Nanobody mutations at the surface of a BrnT family toxin

The target is a BrnT family toxin from Alphaproteobacteria.

Target sequence: MIFEWDANKAQINLEKHGVSFELATLIFEDIDRITVKDTRHDYGEERNIILGQVVGRVLVVVTTERDTTQTIRIISARKANKREGRRYDDR

Starting nanobody, numbered sequentially along its chain: QVKLQESGGGLVQPGESLTLSCAVSVRNSRILIMGWYRQAPGKQREMVASIPGRISVAYLDSVKGRFTVSRDNTKNTVKLQMNSLKPEDTAIYYCNAYVEDDDEPDQYWGQGTQVTVSS

Here is the predicted structure of the unmutated complex.
């Protein structure tokens, strides 16, 4: 599994949400993660919204898959809110 | 206490290869992510390669296909194989690790090793 991201967006995301994209990649080691396809955006590619645990905290990570080589692009990452945390706990 | 020790930097000609190595020493803590950053004079430090698990990697776009990161969890060692080196790869390369902490993971840095690719 190969990850990539825009370096400027990663810095903006860290400043805004306090979550590095490096740490966000650990969400894929959570076997109980919840993945939902986000079809509300018409930008020519599918986005996945991932709800999962990283180092004892529940995160929400938005990704897109760019090609068939299992490259995952990280778009954003943040801490889950209370409702999202309950959804993860009720999985 | 976390200690990072880099090795393998040097002066090479364009098209040559180098292997960087970093040993990470920790006590009573799990190393979550290991990787490499670089900083050229007058530029910001940038992620070059990161390995957050056993099978997952992240790369800077400009090094994809030329650089390969690998991790040995029994020795807590991360290596960066740098092939087809270019003058634009000239920088100080820093080993980096995210280590589990009571609250949030802390990020730790080595002292850096110079890589110079002659133009």
């Amino acid at each position: 599994m190969i990850f990539e991201w825009d370096a400027n967006k990663a810095q903006i995301n860290l400043e805004k949400h306090g979550v590095s994209f490096e740490l966000a990649t650990l969400i894929f080691e959570d076997i109980d993660r919840i993945t939902v396809k986000d079809t509300r955006h018409d930008y020519g590619e599918e986005r996945n919204i991932i709800l999962g645990q990283v180092v004892g905290r529940v995160l929400v990570v938005v990704t897109t898959e760019r090609d068939t080589t299992q490259t995952i692009r990280i778009i954003s990452a943040r801490k889950a809110n209370k409702r999202e945390g309950r959804r993860y706990d009720d999985r | 206490q976390v200690k990072l020790q880099e090795s393998g930097g040097g002066l090479v000609q364009p098209g040559e290869s180098l292997t960087l190595s970093c040993a990470v020493s920790v006590r009573n803590s799990r190393i979550l992510i290991m990787g490499w950053y670089r900083q050229a004079p007058g530029k910001q430090r940038e992620m070059v390669a990161s390995i957050p698990g056993r099978i997952s990697v992240a790369y800077l776009d400009s090094v994809k296909g030329r650089f390969t990161v690998s991790r040995d969890n029994t020795k807590n060692t991360v290596k960066l194989q740098m092939n087809s080196l270019k003058p634009e790869d000239t920088a100080i390369y820093y080993c980096n690790a995210y280590v589990e902490d009571d609250d949030e993971p802390d990020q730790y840095w080595g002292q850096g090793t110079q890589v110079t690719v002659s133009s």

All structures and binding effects described here are computed predictions rather than measurements.

1. How does Leu32His/Ile33Arg rate as a change to the binder? Very harmful to predicted binding. In the starting CDR1 loop, Leu32 rests against target Val55, and Ile33 against target Glu22, Leu23 and Leu26. The variant has no reliable docked structure. Polar side chains probably suit this largely hydrophobic patch poorly, though either mutation could be responsible. The starting sequence remains the working design.

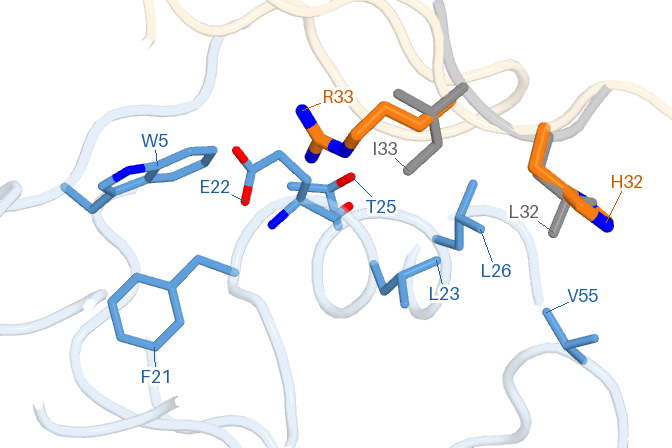
Leu32His/Ile33Arg overlaid on the earlier pose, with old side chains gray, new ones orange and target residues, including Glu22, Leu23, Leu26 and Val55, blue. The close-ups each come from a single predicted structure, whose polar contacts are dashed; a bond that most other predictions lack is treated as absent in the text.

2. Would Ser56Gln/Glu100Asp hurt the binder's grip? Yes, it is expected to weaken binding, and the pair is dropped. Binder Ser56, in CDR2, lies against target Phe3, while Glu100, in CDR3, has no consistent partner. The longer glutamine may fit badly beside the ring, but the variant's placement is too uncertain to tell.

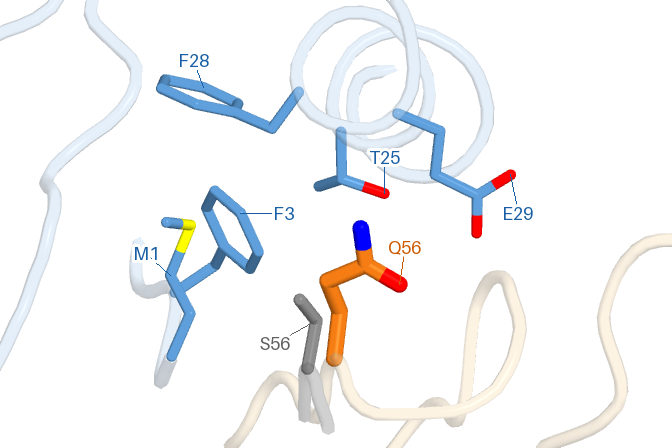
Ser56Gln near target Met1, Phe3, Thr25, Phe28 and Glu29.

3. Is it true that Arg54Ser/Ile55Asp would impair recognition of the target? True, predicted recognition falls sharply, so the working design stays. Binder Arg54 only grazes target Glu29, as binder Ile55 does target Met1, and the variant cannot be placed reliably. Such faint contacts explain little, although making CDR2 more negative near a target glutamate could be unfavorable.

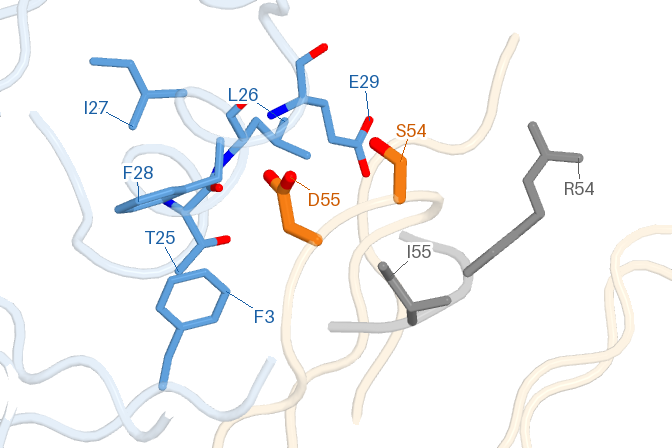
Arg54Ser/Ile55Asp overlaid on the earlier pose, near target Phe3, Leu26, Phe28 and Glu29.

4. Does Pro52Arg/Asp102Arg bind more strongly than the working design? Yes, stronger binding is predicted, and both mutations carry forward. Binder Pro52 simply leans on target Thr25. Arginine lies along target Phe3, Thr25 and Leu26, hydrogen-bonds to Thr25 and forms a salt bridge with Glu22, using both its long stem and its charged tip. Binder Leu32 also gains contact with target Leu26, and binder Ser50 a hydrogen bond to target Glu22. Binder position 102 has no lasting contact either way, making Arg52 the likelier contributor, though this trial does not isolate it.

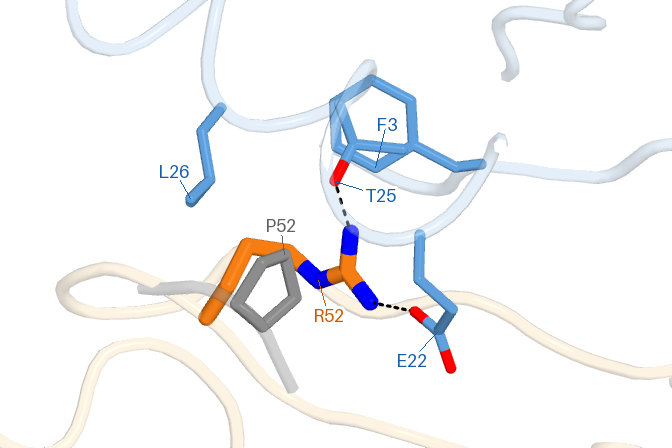
Pro52Arg among target Phe3, Glu22, Thr25 and Leu26.

5. How should Ala58Tyr/Glu104Asp be rated? As a large loss in modelled binding, so neither is kept. Binder Ala58 sits against target Phe3 and Trp5, and binder Glu104 forms a salt bridge with target Arg57. No dependable complex emerges for the variant. Tyrosine may crowd the two rings, or the shorter aspartate may fall short of its partner.

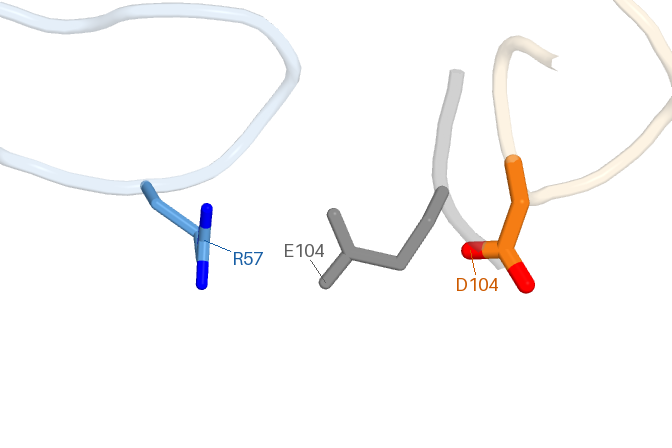
Glu104Asp overlaid on the earlier pose, beside target Arg57.

6. Would Ser50Arg/Glu104Lys loosen the binder's hold? Yes, predicted binding weakens greatly, and the pair is discarded. Binder Ser50 hydrogen-bonds to target Glu22, where a much larger arginine might lack room. Lysine at binder position 104 would turn the attraction to target Arg57 into repulsion. Both explanations are inferences, since the variant's position is unresolved.

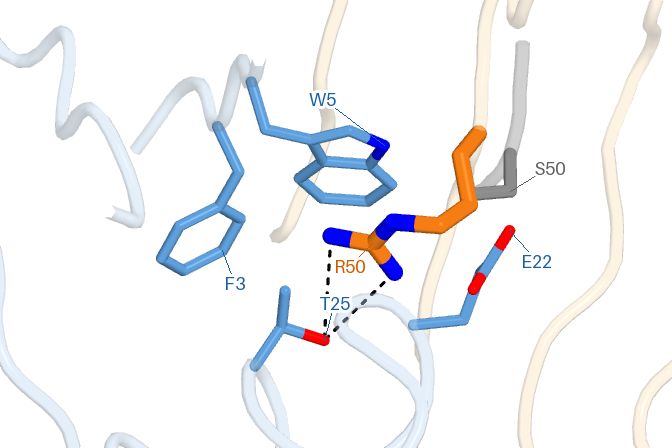
Ser50Arg near target Phe3, Trp5, Glu22 and Thr25.

7. Tyr59Phe/Tyr98Asp would impair recognition: true or not? True, and severely so in the prediction, which leaves the working design unchanged. Binder Tyr59 bonds to target Phe3 backbone to backbone, something phenylalanine could also do. Binder Tyr98 covers target Glu22 and Leu23, so aspartate would remove a broad ring and set one acid beside another. That seems the likelier problem, but there is no trustworthy new structure to check.

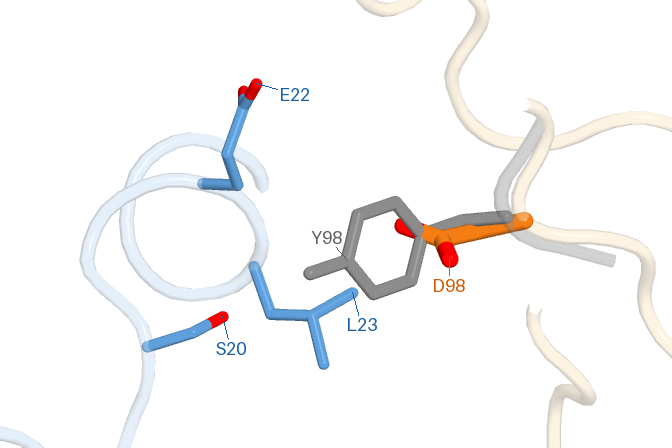
Tyr98Asp overlaid on the earlier pose, beside target Ser20, Glu22 and Leu23.

8. Does Val57Trp/Ala58Met bring about stronger binding? No, computed binding is much weaker, and both are set aside. Binder Val57 touches target Ile2 and pairs its backbone with target Met1 and Phe3, while binder Ala58 meets target Phe3 and Trp5. The variant finds no convincing placement. Backbone pairing needs a close approach, which bulkier side chains may prevent.

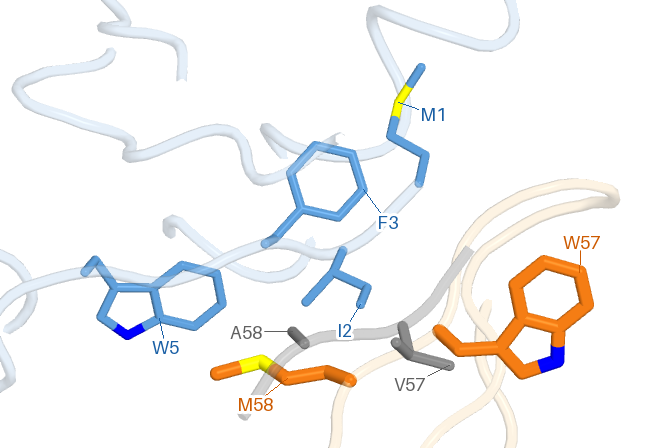
Val57Trp/Ala58Met alongside target Met1, Ile2, Phe3 and Trp5.

9. What is the verdict on Leu32Tyr/Pro105Gly? Very harmful to expected binding, so the pair goes no further. Binder Leu32 contacts target Leu26, and binder Pro105 nestles against target Leu23 and Val55. The new contacts cannot be established. Tyrosine may be too large for its site, while glycine gives up proline's nonpolar ring and may leave CDR3 too flexible.

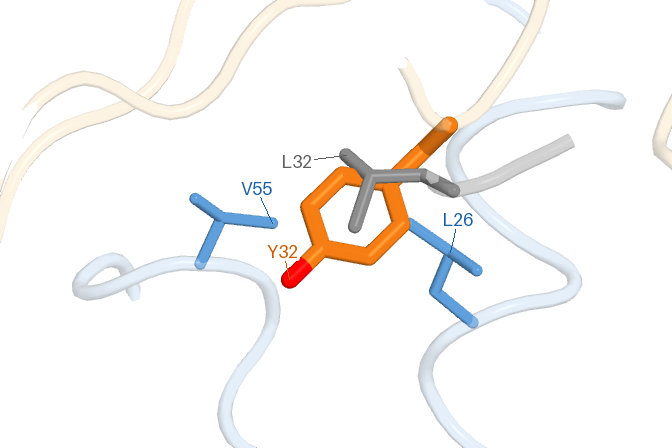
Leu32Tyr near target Leu26 and Val55.

10. Would Gly53Ser/Asp101Leu hurt the binder's grip? No, it is predicted to improve it, and both join the working design. Binder Gly53 only brushes target Glu29, and neither Ser53 nor either residue at binder position 101 holds a steady contact. Nearby, binder Ile55 gains a backbone hydrogen bond with target Met1, and binder Glu100 settles against target Val55. The benefit may therefore be indirect, through loop shape.

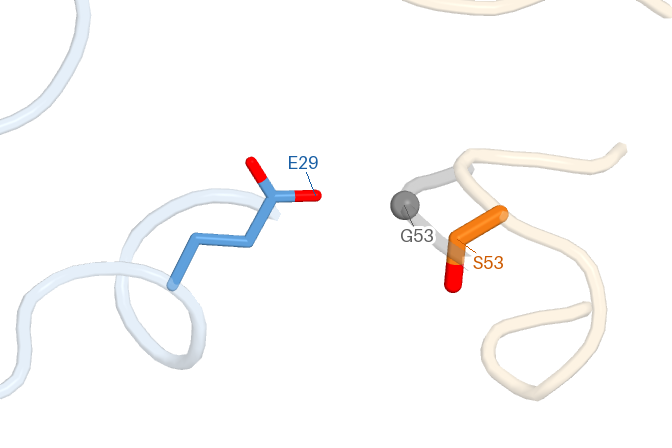
Gly53Ser with target Glu29.

11. Is it true that Arg54Ser/Glu100Leu would impair recognition? Not true: modelled recognition improves, and both are kept. Binder position 54 has no regular partner before or after. At binder position 100, both residues touch target Val55, but leucine is plausibly the better match for a hydrophobic neighbor. Arg54Ser, also present in trial 3, is evidently acceptable in this setting.

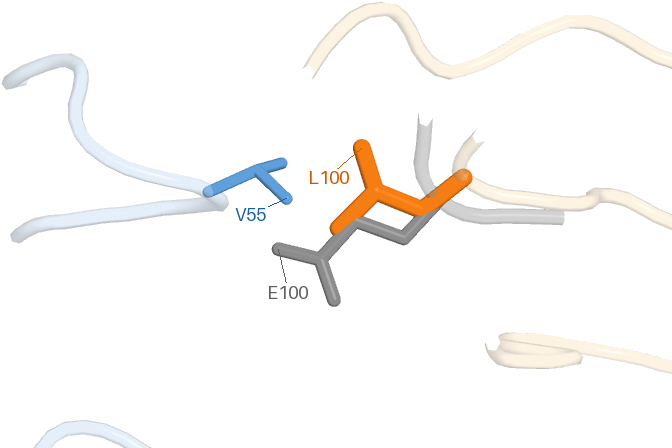
Glu100Leu beside target Val55.

12. Does Ser50Gln/Tyr98Asn strengthen binding over the working design? No, predicted binding drops steeply, and neither is adopted. Binder Ser50 hydrogen-bonds to target Glu22, and binder Tyr98 now spans target Ser20, Glu22 and Leu23. The variant's docking is uncertain. As in trials 6 and 7, the cause could be a longer side chain replacing the serine or the loss of the tyrosine ring.

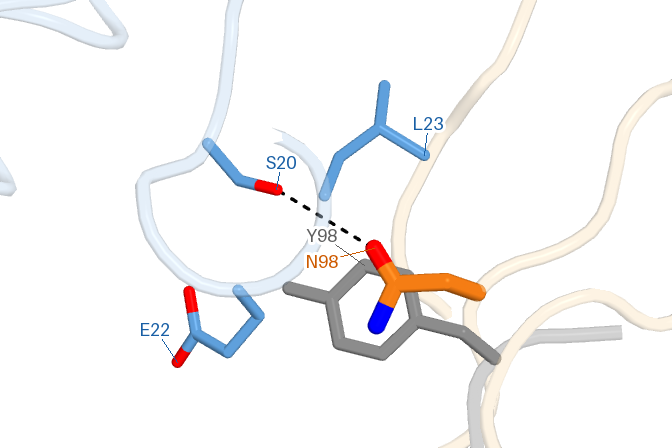
Tyr98Asn near target Ser20, Glu22 and Leu23.

13. How does Ser56Ile/Pro105Ser rate? Strongly harmful to computed binding, so the working design stands. Binder Ser56 skims target Met1 and Phe3, whereas isoleucine presses against target Phe3 and Glu29. However, binder Pro105's contact with target Leu23 and Val55 dwindles to a faint touch on Leu23. Binder Leu32 also loses target Leu26, and binder Ser50 and Arg52 lose their bonds to target Glu22. One closer local contact apparently cannot offset these wider losses.

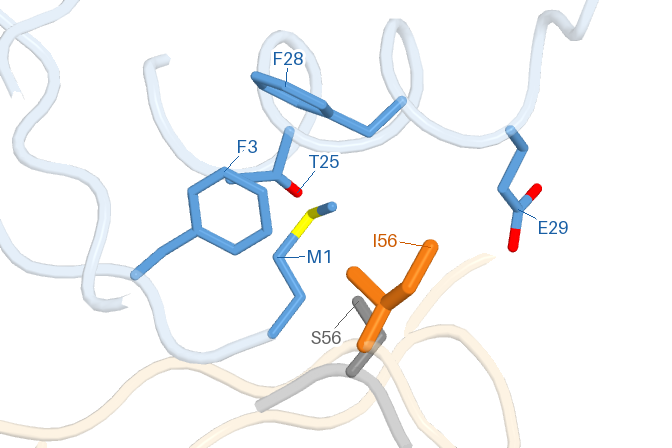
Ser56Ile near target Met1, Phe3, Thr25, Phe28 and Glu29.

14. Would Arg52Thr/Ser56Ile weaken the binder's hold? Yes, weaker binding is predicted, and the pair is rejected. Binder Thr52 touches target Leu26 and hydrogen-bonds to Glu29, but lacks arginine's links to target Phe3, Glu22 and Thr25. Binder Ile56 replaces serine's light contacts with packing against target Phe3, Phe28 and Glu29. Binder Ser54 and Asp61 gain bonds to target Glu29 and Arg73 respectively, while binder Ser50 and Ile55 lose their hydrogen bonds. Threonine is probably too short to do arginine's job.

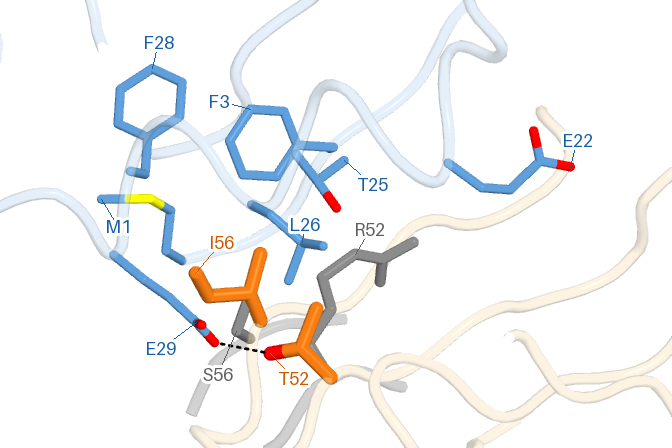
Arg52Thr/Ser56Ile among target residues including Phe3, Glu22, Leu26, Phe28 and Glu29.

15. Arg52Pro/Leu100Glu would impair recognition: is that so? It is, according to the prediction, so the binder keeps Arg52 and Leu100. The restored proline only grazes target Thr25, Leu26 and Glu29, with no salt bridge, while the restored glutamate still meets target Val55. Binder Ser50 and Tyr59 lose their hydrogen bonds, although binder Tyr98 gains one to target Ser20 and binder Ser56 closes on target Phe3. This supports a role for Arg52 without separating the two reversions.

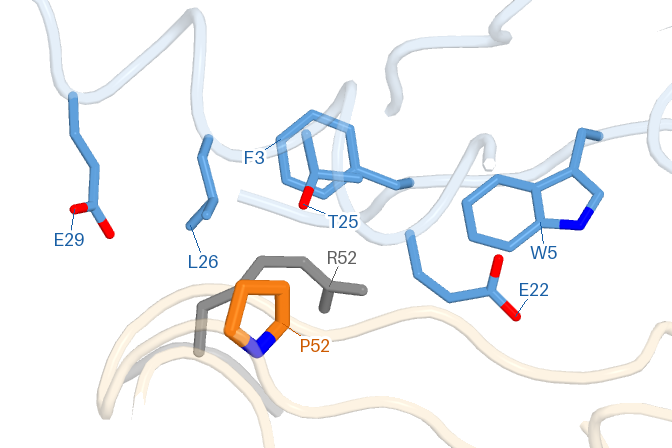
Arg52Pro near target Phe3, Trp5, Glu22, Thr25, Leu26 and Glu29.

16. Does Ile55Gly/Asp106His produce stronger binding? Yes, modelled binding strengthens, and both enter the working design. Binder position 55 loses its backbone bond to target Met1, and binder position 106 has no stable contact in either form. In exchange, binder Ser54 hydrogen-bonds to target Glu29, and binder Ser56 lies more closely against target Met1 and Phe3. Glycine may let CDR2 settle differently, though the histidine could also contribute.

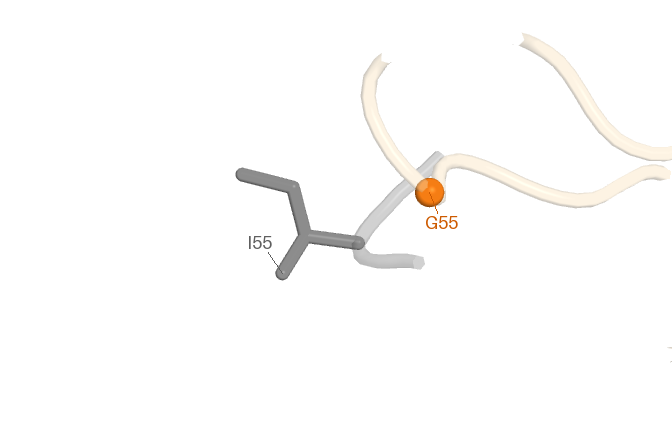
Ile55Gly, with no target residue close enough to be drawn.

17. How should Arg52Asn/Ala58Arg be judged? Very harmful to predicted binding, and neither is retained. Binder Asn52 keeps contact with target Thr25 and Leu26 but loses Phe3 and the Glu22 salt bridge. Binder Arg58 takes over that bridge, retains alanine's contacts with target Phe3 and Trp5, and bonds to the Trp5 backbone. Meanwhile binder Ile33, Tyr37 and Met47 lose their links to target Leu26, Glu22 and Trp5 respectively. The large arginine may gain its contacts by displacing its neighbors.

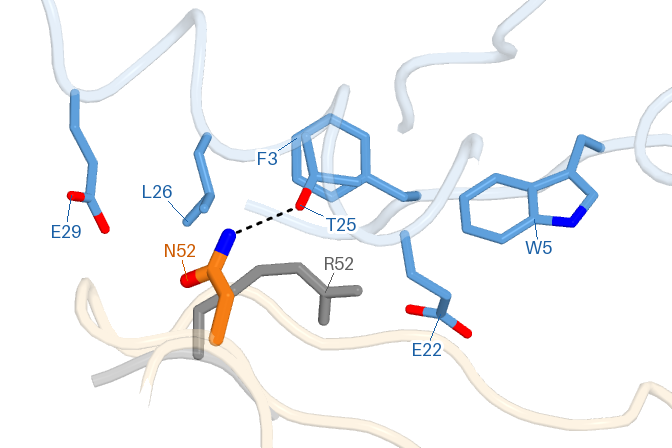
Arg52Asn near target Phe3, Trp5, Glu22, Thr25, Leu26 and Glu29.

The best design overall is the working design from trial 16, predicted to bind far better than the start. It carries Pro52Arg/Gly53Ser/Arg54Ser/Ile55Gly/Glu100Leu/Asp101Leu/Asp102Arg/Asp106His.

Final sequence: QVKLQESGGGLVQPGESLTLSCAVSVRNSRILIMGWYRQAPGKQREMVASIRSSGSVAYLDSVKGRFTVSRDNTKNTVKLQMNSLKPEDTAIYYCNAYVLLRDEPHQYWGQGTQVTVSS

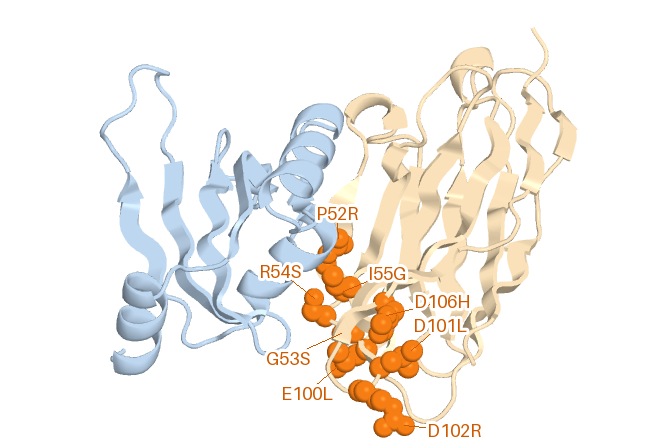
The whole final complex, with the target pale blue, the binder pale orange and side chains that differ from the start as orange spheres.

The predictions favor a binder that surrounds target Glu22 with polar partners: hydrogen bonds from binder Tyr37 and Ser50, and a salt bridge from binder Arg52, which also reaches target Phe3, Thr25 and Leu26. Along the target's N-terminal strand, they favor backbone pairing through binder Val57 and Tyr59, with small residues at 56 and 58. In the binder's framework, Met47 covers target Trp5 and Lys64 pairs with target Glu4.

The target's hydrophobic Leu23, Leu26 and Val55 appear best served by the nonpolar surfaces of binder Leu32, Ile33, Tyr98, Leu100 and Pro105, with binder Glu104 reaching target Arg57. Small residues at binder positions 53 to 55 and fewer acids at 100 to 102 and 106 accompany the predicted gains, often without direct contact.

On the binder, the predictions argue against polar or bulky replacements at 32 and 33, larger side chains at 50 and 56 to 58, shorter ones at 52, a shortened or reversed charge at 104, and loss of the rings at 98 and 105. Because every trial changes two residues, each single-position preference remains an inference.